# Fitting an antibody to a PadR regulator

The target was a bacterial transcriptional regulator of the PadR family. Its sequence: MAEAISTQLKKGVLDLCVLALLDQGDNYAYEIAGALAQAVDMGEGTIYPLMRRLQQDGYVSTYLQESPSGPPRKYYRITPAGQASLSQQKQEWRQFSGAVSRLLGGNDEQV

The binder was an antibody Fv, with chains VH and VL. The starting design: VH: QVQLVQSGAEVKKPGASVKVSCKAFGYTFTFSYMHWVRQAPGQGLEWVGWIFPVTGETNYAQKFQGRVTMTRDTSISTAYMELSRLRSDDTAVYYCARLNYFDDSLDIWGQGTMVTVSS VL: DIQMTQSPSSVSASVGDRVTIACRASESFTEYLNWYQQRPGKAPQLLIYAASKLQSGVPSRFSGSGSGTDFTLTINSLQPEDFATYYCQQRYGGTYTFGGGTKLEIK

This is the structural model for those sequences.
């Protein structure tokens, strides 16, 4: 029960986090997965299906960049559709997180 | 509380290099872009570039390409900016600043590091 | 690169005056504009973000407006502590650009 709810909350913000990072600059998948795993305490196996979905939905695109001594790295880039989705999601998150904060600890009459 | 603490003032001769440090406190260093901005005496703010600490990816203003190198040590939550082949017009205060990527603002600034380049 | 032009470059005003500072971007872009206040000898501080939203702790006499390429910062009922230099800033792609600054002197 608690684990399933926590996992769903983390998934709800992962799209937002990935798009926000890529809006600042292109990145390759496993470094993004590493950053998000540290931030939200989720395994890297969660991030790759999310990236595939974002690409299928048209929010990110990919390209290959040569690596000095290994296989080319697959970089992700936010698309114009992804930027529009990010803008909408930021607005929704500000509204949602504000409401949650008020409910969980922001009842002024109780303090 | 969230803050950025920079290394102390430097005096350098033309042609030398300088490396300024910026230590982050009170937030997850790896997850926030770190920017560097400089200000020559009596002048405005000039963006130098950014680093994303978890990946080490950087982006530099065109003016600084080939002379600036930004690095970090995630184990001590510290970013670095190194500027080489210094000239007298590189004399400035160098700031680090944290990006808030929800609004593209630089919401937390270091205290600044004065770099003086004189012959 | 995007150029940001601020005007005026300096202004002298009295306590209680209304001051308006303009910032013009050389190109239209999809991101909002931010304003910073820098008091003498201090690091800059975020004042307004997303063109019009006040940073926490910023007095209501400050306001921002604008869209596209034209933005303004307005200070109503100028106070002595508002003596500072003001900078606009925006992102375009992966790069960041500041305006040239506006120095506000209190008479």
């Amino acid at each position: 029960m608690a684990e399933a709810i926590s996992t769903q909350l983390k998934k709800g913000v992962l799209d937002l986090c990935v798009l926000a990072l890529l809006d600042q600059g292109d990145n390759y998948a496993y470094e993004i997965a590493g950053a998000l795993a540290q931030a939200v305490d989720m395994g890297e196996g969660t991030i790759y299906p999310l990236m595939r979905r974002l690409q299928q939905d048209g929010y990110v695109s990919t390209y290959l960049q040569e690596s000095p001594s290994g296989p080319p790295r697959k970089y992700y880039r936010i698309t114009p559709a992804g930027q529009a989705s990010l803008s909408q999601q930021k607005q929704e998150w500000r509204q949602f997180s504000g409401a949650v904060s008020r409910l969980l600890g922001g009842n002024d009459e109780q303090v | 509380q969230v803050q950025l603490v920079q290394s102390g003032a430097e005096v350098k001769k033309p042609g030398a290099s300088v490396k300024v440090s910026c230590k982050a406190f009170g937030y997850t260093f790896t997850f926030s872009y770190m920017h560097w901005v400089r200000q020559a005496p009596g002048q405005g703010l000039e963006w130098v570039g950014w680093i994303f600490p978890v990946t080490g990816e950087t982006n530099y203003a065109q003016k600084f390409q080939g002379r600036v190198t930004m690095t970090r040590d995630t184990s001590i939550s510290t970013a670095y900016m190194e500027l080489s082949r210094l000239r007298s017009d590189d004399t400035a205060v160098y700031y680090c600043a944290r990006l808030n990527y929800f609004d593209d603002s630089l919401d937390i600034w270091g205290q600044g590091t004065m770099v003086t380049v004189s012959s | 690169d995007i150029q940001m032009t601020q005007s005026p470059s300096s202004v002298s005003a009295s306590v209680g005056d209304r001051v308006t500072i303009a910032c013009r971007a050389s190109e239209s872009f999809t991101e909002y504009l931010n304003w910073y206040q820098q008091r003498p000898g201090k690091a800059p501080q975020l004042l307004i973000y997303a063109a019009s939203k006040l940073q926490s702790g910023v007095p209501s006499r400050f306001s921002g407006s604008g869209s596209g390429t034209d933005f303004t910062l307005t200070i109503n009922s100028l106070q002595p502590e508002d003596f500072a230099t003001y900078y606009c800033q925006q992102r375009y792609g992966g790069t960041y650009t500041f305006g040239g600054g506006t120095k506000l002197e209190i008479k």

The site spanned helical stretches at Ala20 to Gln24, Glu31 to Ala39 and Gln83 to Arg94, plus a loop carrying Asp26 and Asn27. None of these antibodies was made or assayed; all structures and binding outcomes are predictions.

Binder residues are marked VH or VL and numbered sequentially along each chain, and unmarked residues belong to the target. Each variant was built on the best design so far and compared with it, and only improvements were kept.

## The VH loops across the helices

The first variant paired VH T55V with VL G94A, and the prediction was a setback. VH Thr55 had hydrogen-bonded to Asn27 and rested against Glu31, while VL Gly94 only grazed Gln24. Valine lacks threonine's hydroxyl, but the variant could not be placed reliably, and either substitution could have been responsible.

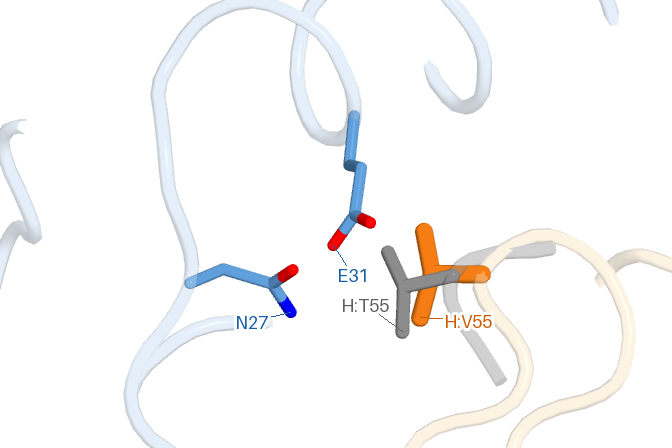
VH T55V beside Asn27 and Glu31, with the old side chain gray, the new one orange and target residues blue. The close-ups each come from a single predicted structure, whose polar contacts are dashed; the text goes by what most predictions agree on, which may be fewer bonds.

VH F31D with VH T55I was set against the starting design, and its modelled binding was inferior. VH Phe31 had covered Ala35, Leu36 and Ala39, a nonpolar patch unlikely to welcome aspartate, and isoleucine again removed the hydroxyl facing Asn27. No dependable structure emerged to support either explanation.

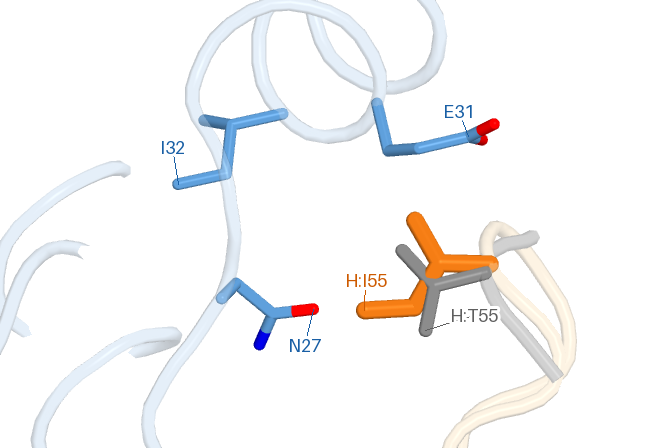
VH T55I, overlaid on the earlier pose, near Asn27, Glu31 and Ile32.

With VH L99N, the antibody was expected to bind less strongly. VH Leu99 had leaned on Gln24. The shorter, polar asparagine may have offered a poorer packing surface, although its placement was uncertain.

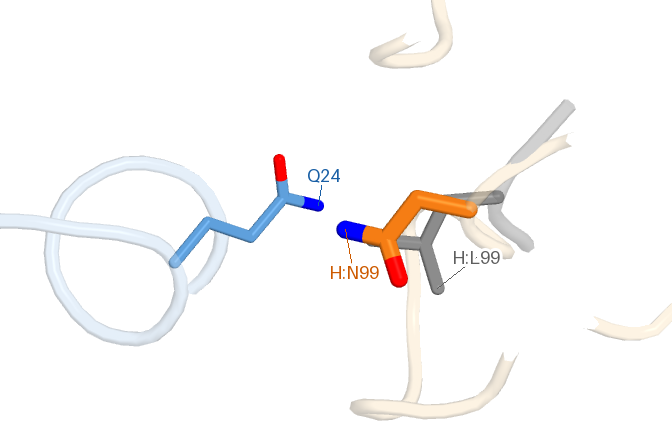
VH L99N next to Gln24.

The predicted affinity conferred by VH F102M far exceeded that of the starting design. Phenylalanine had touched Leu16 and Lys90, with backbone hydrogen bonds to Lys90 and Arg94. Methionine lay against Lys90 and Arg94 and retained the bond to Arg94, while VL Arg91 added packing against Asp23. A flexible side chain may fit the long stems of lysine and arginine better than a rigid ring. This became the best design so far.

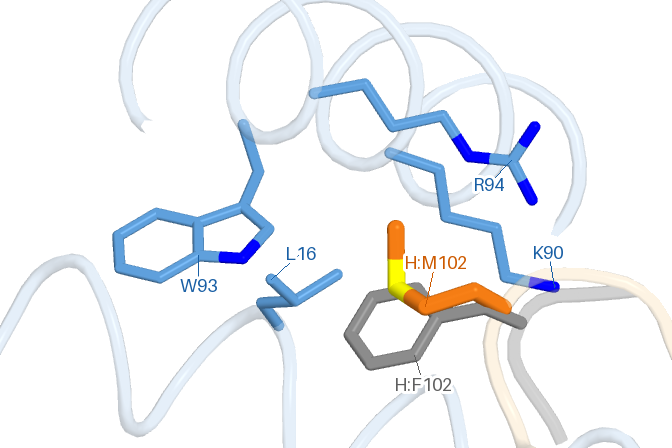
VH F102M among Leu16, Lys90, Trp93 and Arg94.

## Around Leu21 and the Ala35 patch

In the predictions, VH Y33I with VH F52G came out far behind. VH Tyr33 had contacted Leu21 and Gln24 and hydrogen-bonded to Asn27 and the Leu21 backbone, and VH Phe52 had sat against Leu21 and Asn27. The new complex was poorly defined, but removing both rings probably stripped away much of the cover over Leu21.

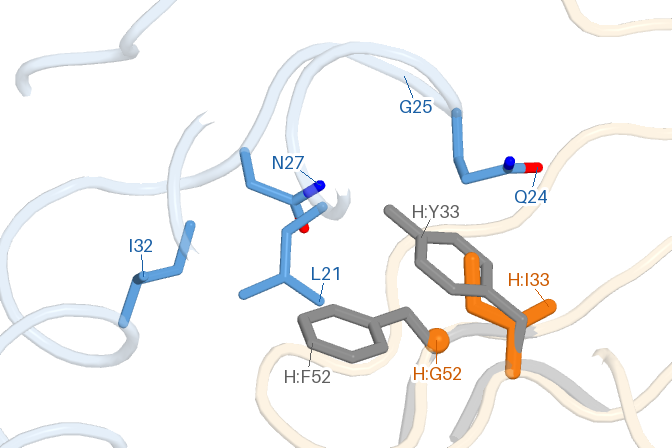
VH Y33I and F52G, overlaid on the earlier pose, with Leu21, Gln24 and Asn27.

For VH E57N with VH M102F, the computed result was a large setback. VH Glu57 had hydrogen-bonded to Tyr75, and VH Met102 had lain along Lys90 and Arg94; the new contacts could not be trusted. Restoring phenylalanine undid the earlier gain, which might explain the loss without any effect from asparagine.

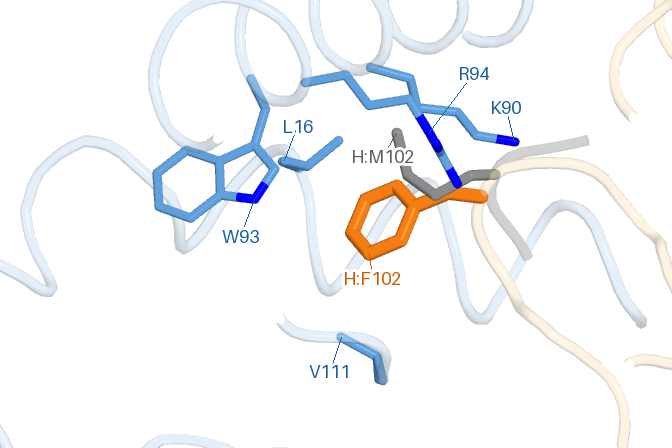
VH M102F with Leu16, Lys90, Trp93 and Arg94.

Set against the best design so far, VH Y33Q showed far poorer predicted binding. Glutamine can form hydrogen bonds, but lacks the broad ring that had met Leu21 and Gln24. Although no reliable pose emerged, this lone substitution suggested that polarity could not stand in for tyrosine's shape.

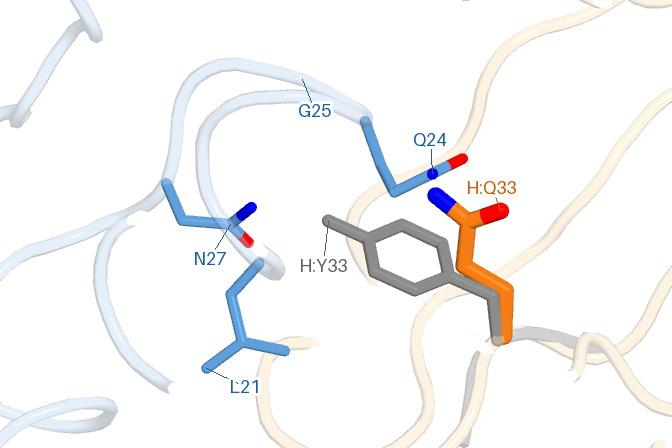
VH Y33Q, overlaid on the earlier pose, near Leu21, Gln24 and Asn27.

Given VH F31H, the antibody was expected to bind much less strongly. Histidine kept a ring at the position facing Ala35, Leu36 and Ala39, but a more polar one. The geometry was unresolved, so a mismatch with this greasy patch remained an inference.

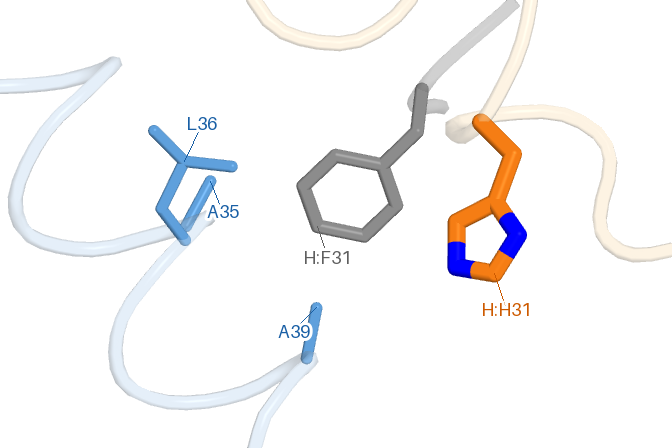
VH F31H, overlaid on the earlier pose, facing Ala35, Leu36 and Ala39.

The modelled affinity with VH F31L and VH Y101L exceeded that of the best design so far. VH Leu31 still met Ala35 and Leu36, though not Ala39. VH Leu101 preserved tyrosine's contacts with Ala20, Leu21 and Gln24 and its backbone hydrogen bond to Lys90. Leucine apparently supplied enough nonpolar surface at both sites. Neither substitution could be credited alone, and both were carried forward.

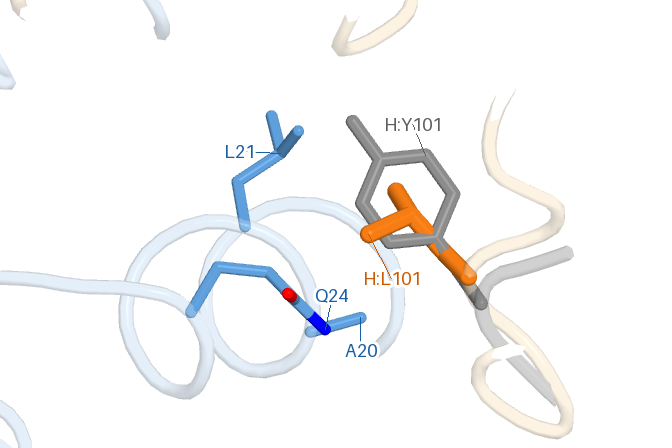
VH Y101L against Ala20, Leu21 and Gln24.

## Gln24 and the neighboring loop

VH L99Q was predicted to come out far behind. Glutamine replaced leucine's packing against Gln24 with a hydrogen bond, but VH Thr55 and VH Glu57 lost contact with Asn27, and VL Arg91 approached the similarly charged Lys90. As with asparagine here, a polar amide may not have repaid the cost of shedding its water.

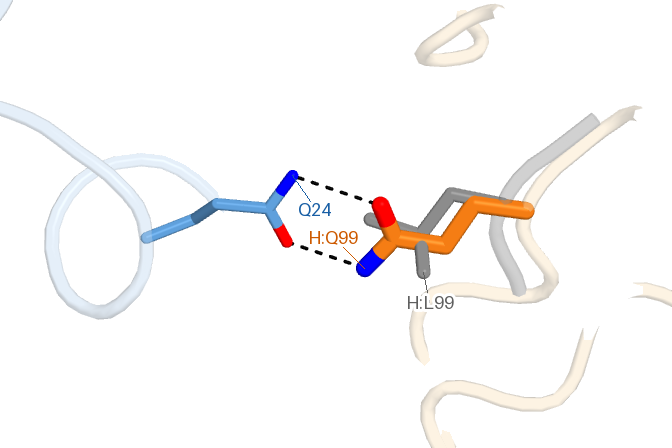
VH L99Q beside Gln24.

For VH E57K, the prediction was an improvement. Glutamate had engaged Asn27 and Tyr75; lysine stayed against Asn27, left Tyr75 and hydrogen-bonded to the Asp26 backbone. A long, positive donor plausibly suited this acidic loop. Elsewhere, VH Leu31 moved from Ala35 and Leu36 to Ala39, VH Phe52 reached Ala35, and VH Tyr33 lost its bond to Leu21. The lysine was kept.

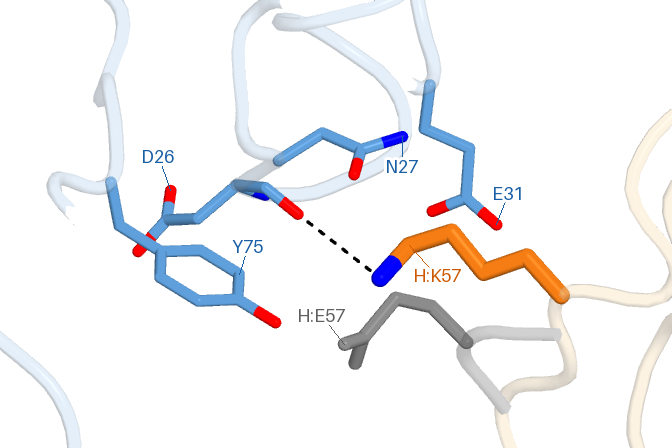
VH E57K with Asp26, Asn27, Glu31 and Tyr75.

Compared with this new best design, VL Y96S had inferior computed binding. Tyrosine had hydrogen-bonded to Gln24, whereas serine made no lasting contact. Both carry a hydroxyl, but serine was probably too short to deliver it.

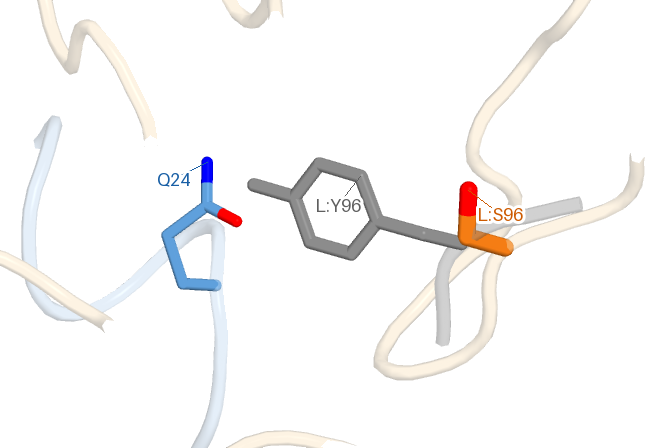
VL Y96S and Gln24.

## From the rim to the center

With VH T30Y, the antibody was expected to bind about as strongly as before. Threonine's hydrogen bond to Gln38 gave way to tyrosine packing against the same residue, apparently an even trade. Threonine stayed.

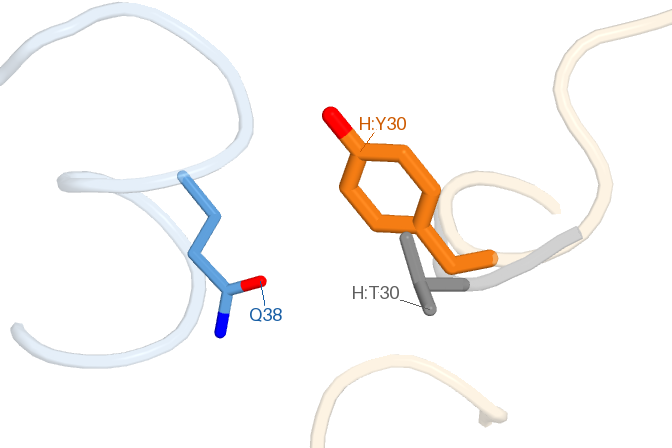
VH T30Y next to Gln38.

The predicted affinity with VH L101D trailed that of the best design so far. Aspartate kept the backbone bond to Lys90 and added a hydrogen bond to Gln24, but gave up leucine's packing against Ala20 and Gln24. This spot seemed to prefer nonpolar bulk to a small, charged group.

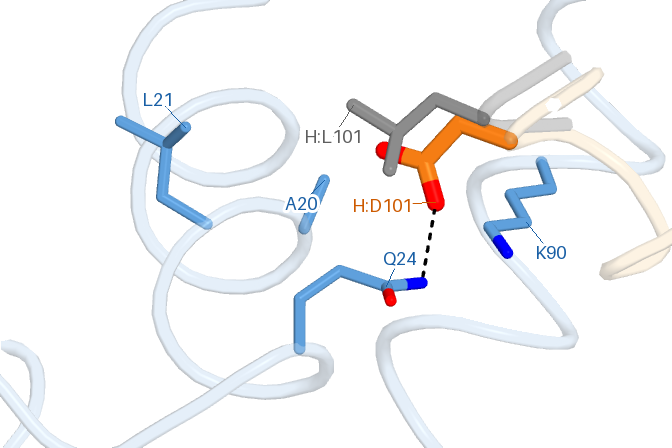
VH L101D among Ala20, Leu21, Gln24 and Lys90.

VH K57L with VL Y96W came out behind in the predictions. Leucine touched Asn27, Tyr28 and Tyr75 but could not make lysine's bond to Asp26, and tryptophan only brushed Gln24, where tyrosine had hydrogen-bonded. The antibody also shifted on the target. Either missing bond could have contributed.

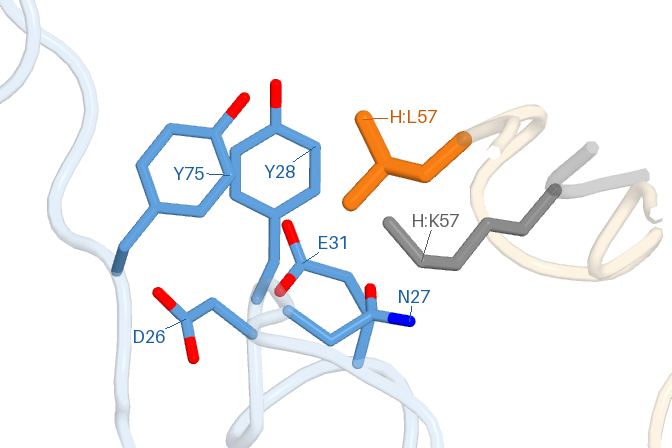
VH K57L near Asp26, Asn27, Tyr28 and Tyr75.

For VL E31T, the computed change was roughly neutral. Glutamate had only skimmed Ser87 and Gln91, and threonine found no steady partner, so this edge position probably contributed little. Glutamate was retained.

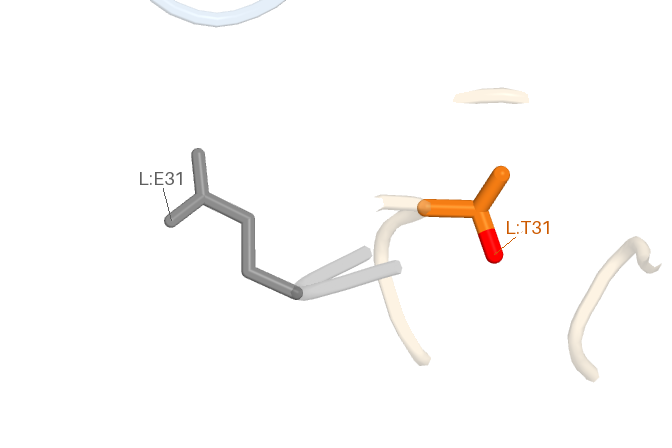
VL E31T, with the old binder overlaid on the new pose and no target residue close enough to draw.

## The helix from Ala20 to Gln24

Set against the best design so far, VL R91Y was far inferior in modelled binding. Arginine had packed against Asp23, formed a salt bridge with it and hydrogen-bonded to its backbone. Tyrosine kept only the backbone bond, and the pose moved. Losing the charge pair was the likely cause.

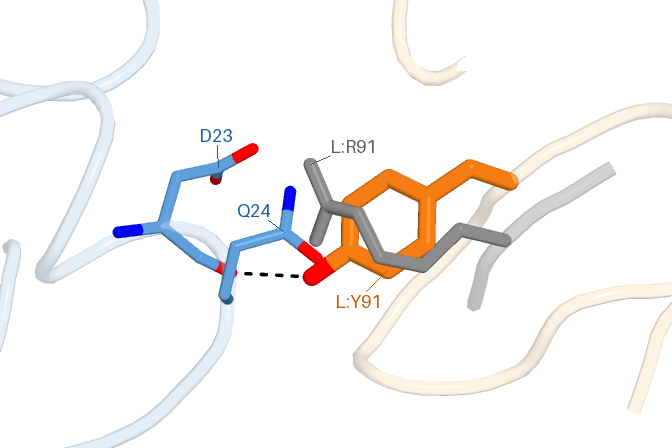
VL R91Y beside Asp23 and Gln24.

The predicted affinity with VH F52D and VH L101F fell far short of the best design so far. VH Phe52 had bridged Leu21 and Ala35, whereas aspartate hardly reached Ala35. VH Phe101 held on to Gln24 and Lys90 but lost Ala20. Reduced nonpolar packing probably mattered, though the two effects could not be separated.

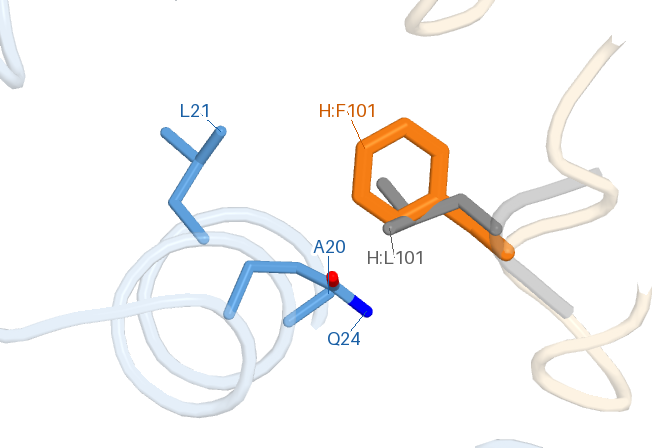
VH L101F with Ala20, Leu21 and Gln24.

## The whole interface

The best design overall carried VH F31L, E57K, Y101L and F102M, with VL unchanged. Its interface was modelled with confidence, and it was predicted to bind far better than the starting design.

Its sequence: VH: QVQLVQSGAEVKKPGASVKVSCKAFGYTFTLSYMHWVRQAPGQGLEWVGWIFPVTGKTNYAQKFQGRVTMTRDTSISTAYMELSRLRSDDTAVYYCARLNLMDDSLDIWGQGTMVTVSS VL: DIQMTQSPSSVSASVGDRVTIACRASESFTEYLNWYQQRPGKAPQLLIYAASKLQSGVPSRFSGSGSGTDFTLTINSLQPEDFATYYCQQRYGGTYTFGGGTKLEIK

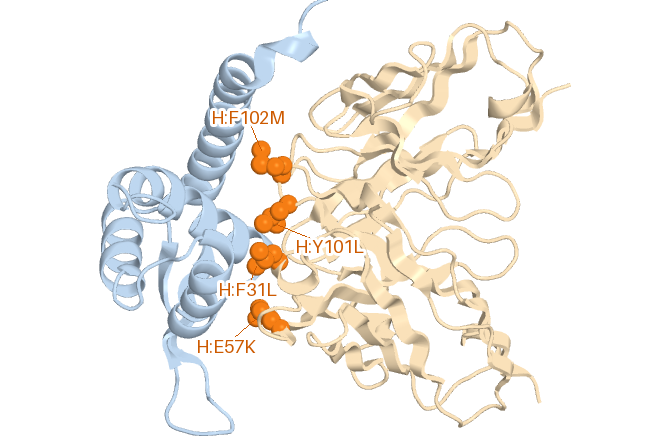
The final complex, with the target pale blue, the binder pale orange and side chains that differ from the start as orange spheres.

Across the helices, the predictions favored nonpolar packing: aromatic VH Tyr33 and probably VH Phe52 over Leu21, flexible VH Met102 along Lys90 and Arg94, and leucine at VH 99. Leucines at VH 31 and VH 101, facing Ala39 and Ala20, were favored as a pair. The preferred polar contacts came from long side chains, with VL Arg91 pairing with Asp23, VL Tyr96 reaching Gln24 and VH Lys57 meeting the Asp26 backbone.

VH 30 and VL 31 each tolerated the one substitution tried. The changes to avoid, by these predictions, were polar replacements at VH 31, 99 or 101, even those that added a hydrogen bond, and any loss of the ring at VH 33, the reach at VL 96 or the positive charge at VL 91.